A phenylalanine on one of the target's helices marks one end of this binding site, and a second, on a strand, marks the other. The target is a MoaD/ThiS family protein from TACK group archaea, and the binder is a helical minibinder of 75 residues.

Target sequence: MQVKVRAFGELAKVLGREITLDVPTGSTVGDLLAKLGKGEKLVWEAASGDYQEQRLIILLGGLNIQFLNKEKTKLNDGDTVSLLPPAGGG

Starting binder: GEEEEEAEDILKEVRKFLKGSLKMLKKNKDKVTKEELIDEAKKVLKFILKQNPDDEVLKKLAELFYEFVKEVEKQ

Co-folded model of the target and the binder:
Amino acid sequence: MQVKVRAFGELAKVLGREITLDVPTGSTVGDLLAKLGKGEKLVWEAASGDYQEQRLIILLGGLNIQFLNKEKTKLNDGDTVSLLPPAGGG
Amino acid sequence: GEEEEEAEDILKEVRKFLKGSLKMLKKNKDKVTKEELIDEAKKVLKFILKQNPDDEVLKKLAELFYEFVKEVEKQ
Repeated sequence: MQVKVRAFGELAKVLGREITLDVPTGSTVGDLLAKLGKGEKLVWEAASGDYQEQRLIILLGGLNIQFLNKEKTKLNDGDTVSLLPPAGGG
Repeated sequence: GEEEEEAEDILKEVRKFLKGSLKMLKKNKDKVTKEELIDEAKKVLKFILKQNPDDEVLKKLAELFYEFVKEVEKQ
């Protein structure tokens, strides 16, 4: 199935503003992040919550996954996941 | 430029986020609190302000955030 990833801020410089990924049917947000993090240390640090001592903000169709099943939230074909890095330590 | 395009994309994403958050609050009052939704909205706003948006984007953000807080308080 195909999922769009929109990246903002520093993640956009590493991933591009929008990419489309093929993931297995039944994949979760956590599976998507793991796939992205394998290639990019910045994505992995942001996803793990160590990026500038704050967690990555992850939206699925505009909804914060914090109010869904977090990393276990299931993805559907054509979903858009938005990655907003934390504001930083300032 | 590219910075303006990113700002417009952020505005679209914020609009979706705030509408979705209000929908979540209305349907699932037992699962989410006003405080949690406002706290998450503040994190998104803080990220956007760090991108140094121009005055036009700032005005739109202020309007969106103000209306969001008003609607949350009505619940």

All structures here are computed, and the effect of each mutation is inferred from those predictions rather than measured.

At the start, binder residues M24, V32, E36, L37 and E40 gather around the target's helical F67, while I10, E13 and F47 meet the target's F8. In between, binder F17 rests on target L59. Each round mutates the parent sequence, meaning the best binder so far.

Problem: What does F17L/V32L/F47M do, with mutations in helix 1, the following loop and helix 2?

Solution: It is expected to reduce affinity and is dropped. Binder F17 lay against target L59, V32 against target F67, and F47 against target F8, G9, L84 and P85. The replacements remain hydrophobic, but the variant cannot be placed reliably, so no single cause emerges.

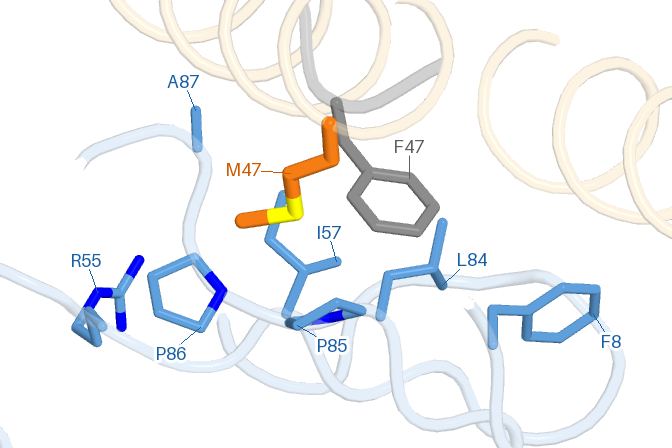
F47M near target F8, L84 and P85, with the old side chain gray, the new one orange and target residues blue. In every panel, a dashed line is a polar contact in that particular model; a bond that most other predictions lack is treated as absent in the text.

Problem: How does helix 2 respond to E36K/L37V/K43A/K46L?

Solution: The set is predicted to be tolerated, without gain, so the parent sequence stays. Binder K36 and V37 still meet target F67, A43 settles against target I57, and L46 gives up the contact with target A87. Binder D9 gains a salt bridge to target R17, and E40 reaches target Q66. Gains and losses may offset each other.

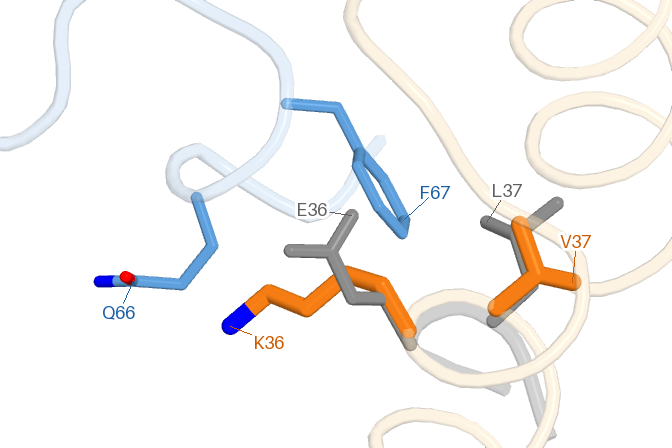
E36K/L37V beside target Q66 and F67.

Problem: What follows from L37N alone, in helix 2?

Solution: This mutation is predicted to be damaging and is discarded. Leucine lay against target F67, and with asparagine the binding arrangement becomes uncertain. A polar amide is probably a poor substitute for hydrocarbon next to that ring.

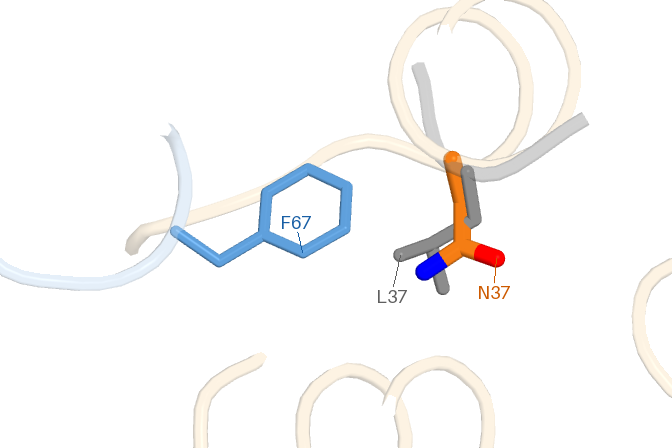
L37N beside target F67.

Problem: How does E13V/V32I/K43G/F47V fare, spread over helices 1 and 2 and their loop?

Solution: Reduced affinity is expected, and the parent sequence is retained. Valine cannot make binder E13's hydrogen bond to target S82, and glycine may loosen helix 2. No dependable complex is available to check either idea.

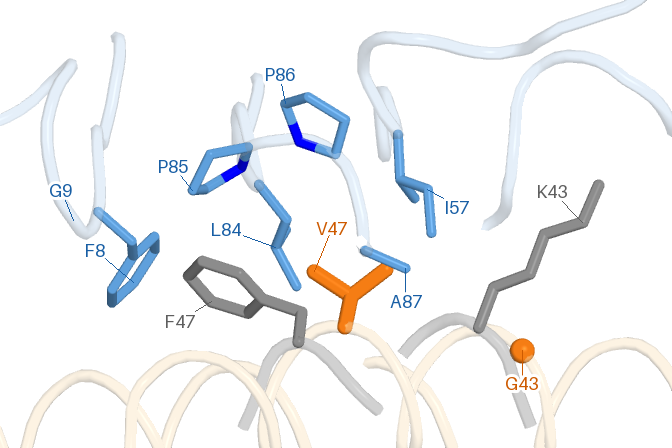
K43G/F47V with target F8, I57, L84 and P85.

Problem: What is the effect of D9A/K16I in helix 1 together with E36H/F47L in helix 2?

Solution: The combination is predicted to be damaging and goes no further. K16I removes a positive charge near target R6, which might seem helpful, but E36H and F47L also alter side chains touching target F67 and F8, respectively. The new contacts are too uncertain to explain the result.

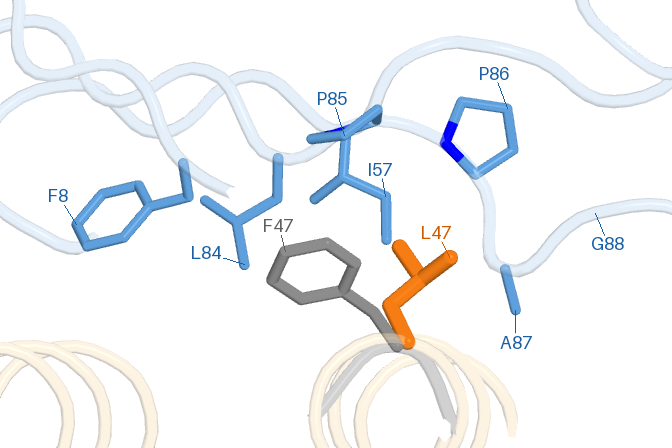
F47L, overlaid on the parent's pose, with target F8, L84 and P85.

Problem: What happens when F17M in helix 1 joins E36S/L37F/K50P in helix 2?

Solution: These mutations are expected to reduce affinity and are set aside. They change the binder's partners for target L59 and F67, and no convincing complex results. Proline, which lacks a backbone amide hydrogen, could also disturb helix 2, though its share is not isolated.

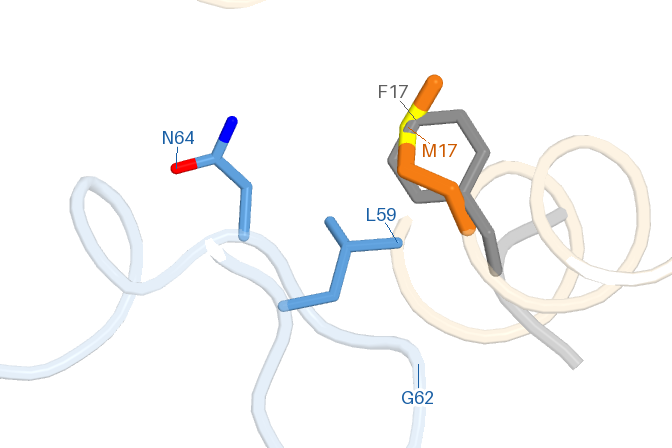
F17M with target L59, G62 and N64.

Problem: What does an aromatic ring in helix 2, K43F, change?

Solution: Predicted affinity is about level, so lysine stays. Where lysine only grazed target I57, phenylalanine lies against target E53, R55 and I57. Salt bridges also form from binder D9 and E13 to target R6, and from binder E40 to target R55. The contacts do not explain why this brings no gain.

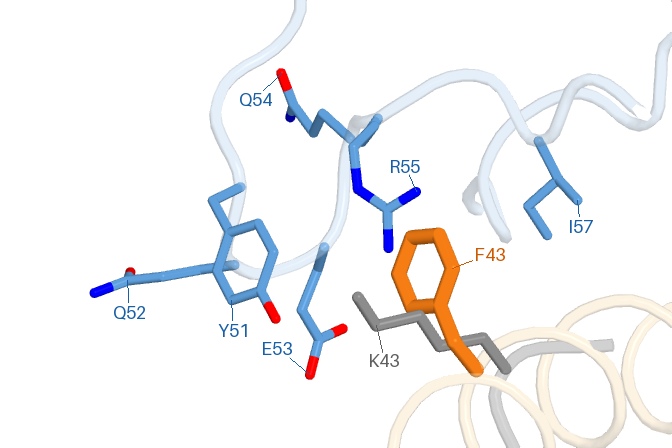
K43F with target E53, R55 and I57.

Problem: How does trimming a helix 2 lysine, K46A, turn out?

Solution: It is predicted to be tolerated, but is not adopted. Lysine leaned on target A87, which alanine hardly reaches, suggesting that this contact contributes little.

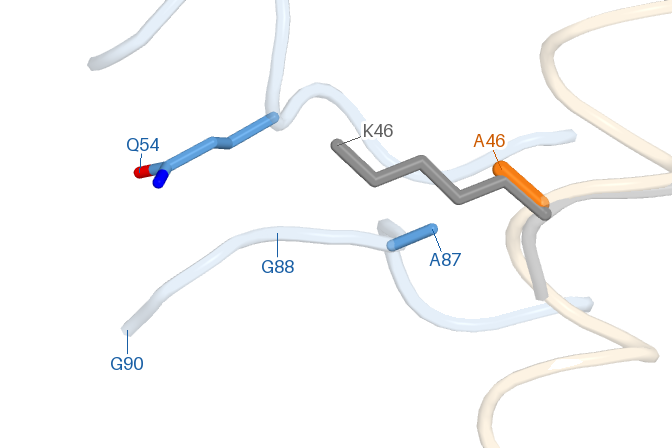
K46A near target A87, G88 and G90.

Problem: What comes of placing a charge in helix 2 with F47K?

Solution: The change is expected to reduce affinity and is rejected. The ring occupied a largely nonpolar patch formed by target F8, G9, L84 and P85. Lysine's charge may be costly to shield from water there, although its placement is unresolved.

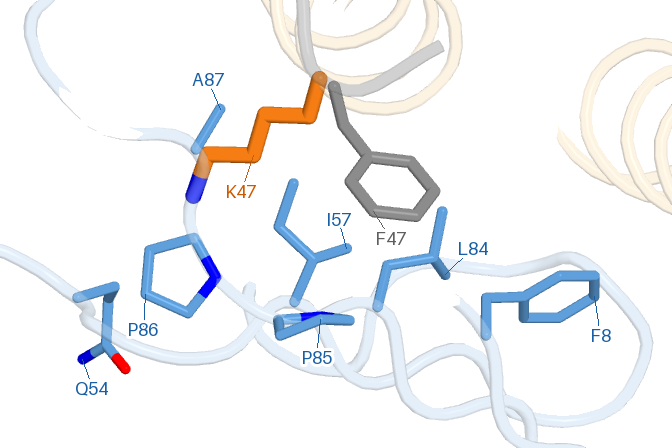
F47K with target F8, L84, P85 and A87.

Problem: Where does E13R/K16R/M24I/K46F, mostly in helix 1, lead?

Solution: Predicted to be damaging, it leaves the parent sequence in place. Binder E13 hydrogen-bonded to target S82, and M24 touched target F67 and L68. Arginines at 13 and 16 may be repelled by target R6, but without a trustworthy complex this is only one candidate cause.

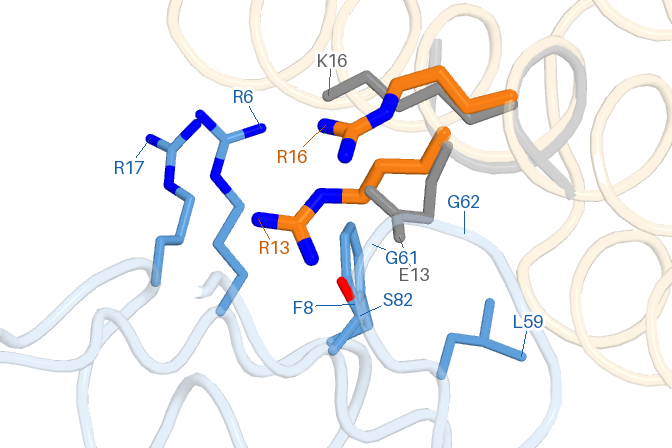
E13R/K16R, overlaid on the parent's pose, with target R6, F8 and S82.

Problem: What about E13H in helix 1 with L37I/K46Y/F47Y in helix 2?

Solution: Affinity is expected to fall, and none of these is kept. Histidine may not reproduce the bond to target S82, and Y47 adds a hydroxyl to a ring that faced mostly nonpolar target residues. The variant's position is too doubtful to separate these possibilities.

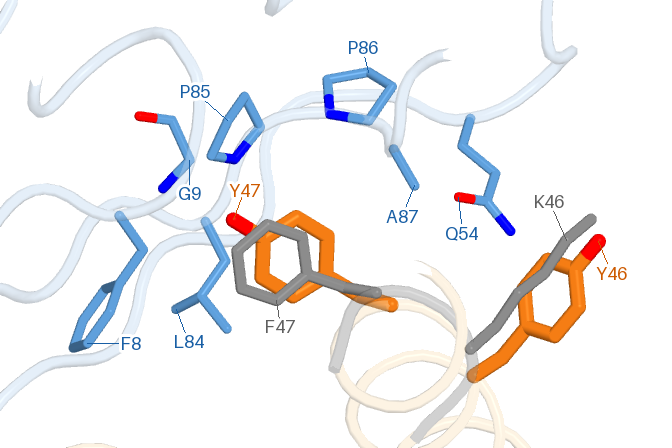
K46Y/F47Y with target F8, P85 and A87.

Problem: How does helix 1 take E2L/E6D/F17V?

Solution: The trio is predicted to be damaging and is abandoned. Binder E2 made a backbone hydrogen bond with target R17, E6 bonded to the backbone of target G9, and F17 covered target L59. The shorter D6 and V17 might not reach their partners, but the new interface is undetermined.

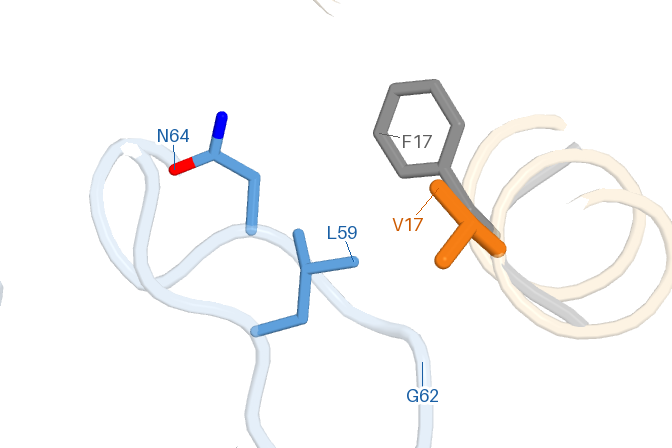
F17V, overlaid on the parent's pose, with target L59, G62 and N64.

Problem: What does a small polar residue in helix 2, F47S, do?

Solution: Serine is predicted to be tolerated, though the parent sequence stands. It trades the ring's packing for a hydrogen bond to the backbone of target P85 and contact with target A87. Binder I48 reaches target L84, and binder D9 and E13 pair with target R6. Meanwhile, binder E2 and E5 release target R17, and E13 leaves target L59. The ring appears dispensable when other contacts compensate.

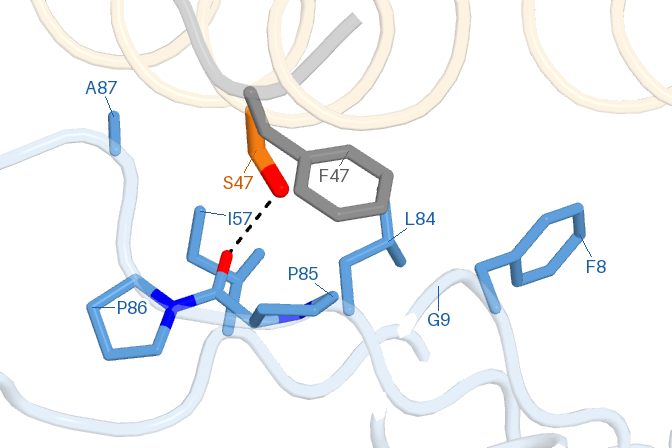
F47S with target L84, P85 and A87.

Problem: What results from the conservative helix 2 set L37M/E40Q/K50R?

Solution: Little change in affinity is predicted, and the set is not carried forward. Binder L37 and E40 flanked target F67, E40 bonded to target N64, and K50 brushed target A87 and G90. Similar chemistry could preserve these roles, but the variant has no reliable placement, so its apparent tolerance is doubtful.

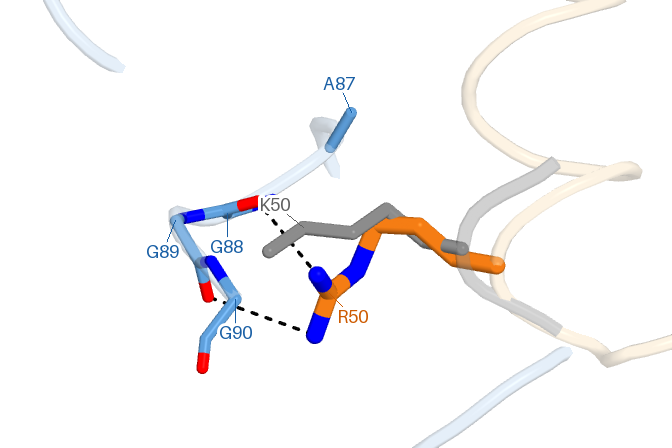
K50R near target A87 to G90.

Problem: How does S21N in helix 1 combine with E40D/F47A/Q51L in helix 2?

Solution: Together they are expected to enhance affinity, and the variant becomes the parent sequence. Binder D40 keeps contact with target F67 and the hydrogen bond to target N64, adding another to target Q66. Binder A47 touches target A87 in place of the ring's old partners, while L51 supplies a hydrophobic neighbor for target F8. Binder N21 only skims the surface.

Elsewhere, binder D9 pairs with target R17 as E2 lets go, K16 is no longer close to target R6, and V44 leaves target I57. Leucine may take over part of the lost ring's job, but no mutation can be credited alone.

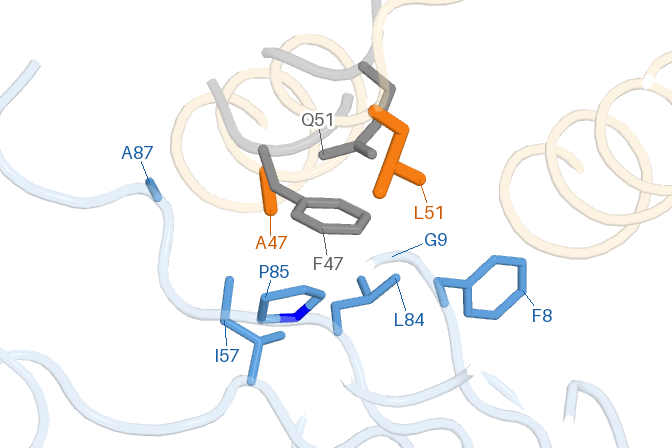
F47A/Q51L with target F8, G9 and A87.

Problem: On this new parent sequence, what does F17N do in helix 1?

Solution: It is predicted to be advantageous and is carried forward. The ring's packing against target L59 gives way to a hydrogen bond with the backbone of target G62. Binder V44 now covers target L59 and I48 meets target L84, although I10 loses target F8. The amide seems to suit the loop's backbone. Leucine, methionine and valine offer no such side-chain bond, though they were tried only in combinations on the starting binder.

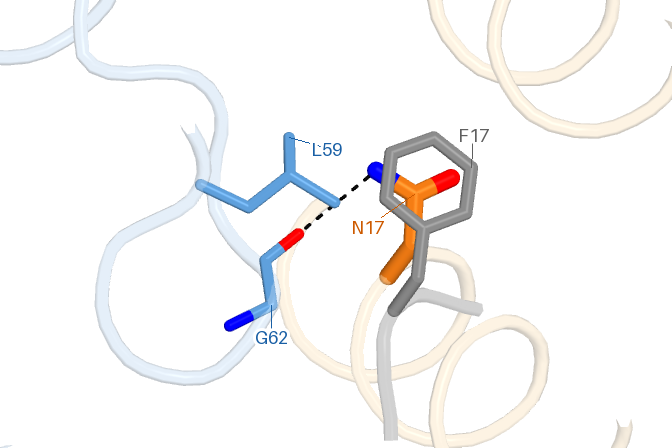
F17N with target L59 and G62.

Problem: What is the outcome of E13T/K16R/N21D in helix 1 plus V44I in helix 2?

Solution: The prediction is neutral, and the parent sequence is unchanged. Binder T13 keeps target F8 but loses target L59 and the bond to S82. Binder I44 loosens from target L59, K50 leaves target A87, and D21 remains peripheral. Possibly in compensation, binder R16 extends from target G61 to G62, D9 lies against target R6 and F8, and I10 regains target F8.

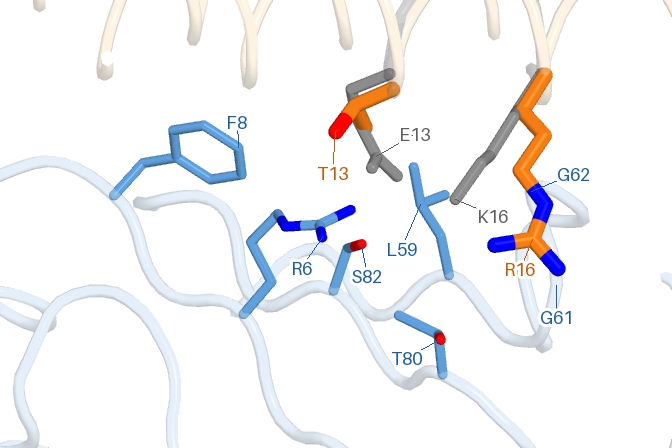
E13T/K16R with target F8, G61, G62 and S82.

Problem: What do G20A/M24F in helix 1 and I48V in helix 2 bring?

Solution: Enhanced affinity is expected, and all three are kept. Alanine's methyl group meets target G62 and L63, where glycine made scant contact, and may also steady the helix. Binder F24 retains methionine's partners, target L63 and F67, now with an aromatic surface. Binder V48 largely withdraws from target L84, while K16 gains target G62 and K43 gains target I57. Closer packing along the target loop is a plausible cause, but the individual contributions are unknown.

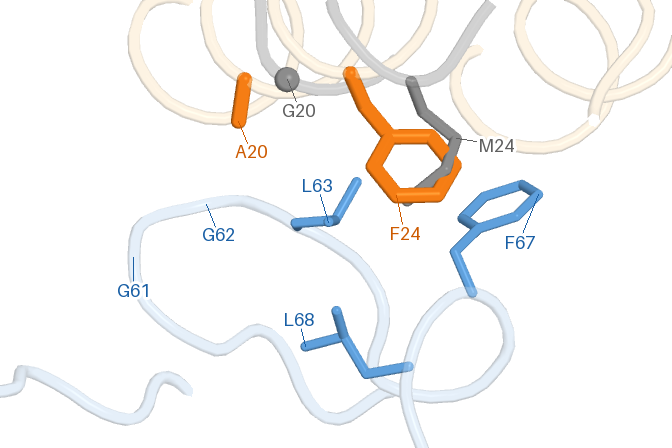
G20A/M24F with target G62, L63 and F67.

This last variant is the best overall, and is predicted to be a large improvement on the start. It carries F17N/G20A/S21N/M24F/E40D/F47A/I48V/Q51L.

Final binder: GEEEEEAEDILKEVRKNLKANLKFLKKNKDKVTKEELIDDAKKVLKAVLKLNPDDEVLKKLAELFYEFVKEVEKQ

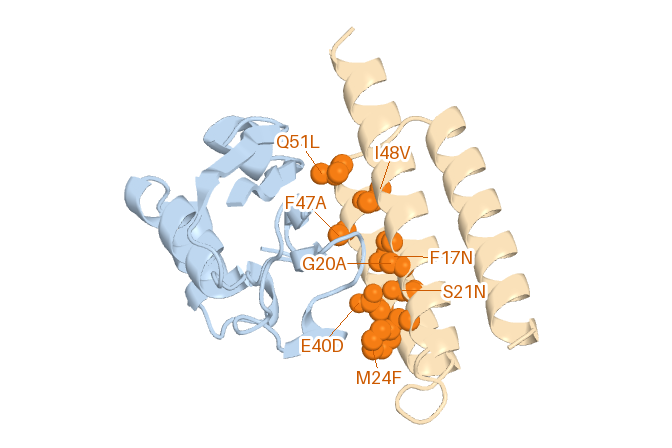
The final complex, with the target pale blue, the binder pale orange and side chains that differ from the start as orange spheres.

For this target, the predictions favor nonpolar cover on both phenylalanines, with hydrogen bonds between them. Around target F67, that means hydrophobic binder residues at 24, 32 and 37, plus an acceptor such as D40 for target N64. Target F8 is served by binder I10 and L51, alongside the acidic D9 and E13, which also engage target R17 and S82, respectively.

In the middle, the best-isolated preference is for binder N17, bonding to the backbone of target G62, while V44 covers target L59. The small binder residues A20 and A47 belong to the favored design too, although each arrived with other mutations.

The predictions argue against asparagine at binder position 37 and lysine at 47, and more tentatively against proline or glycine in helix 2 and extra positive charge near target R6. Changing binder position 43 or 46 alone brings no predicted gain, even where it adds contacts.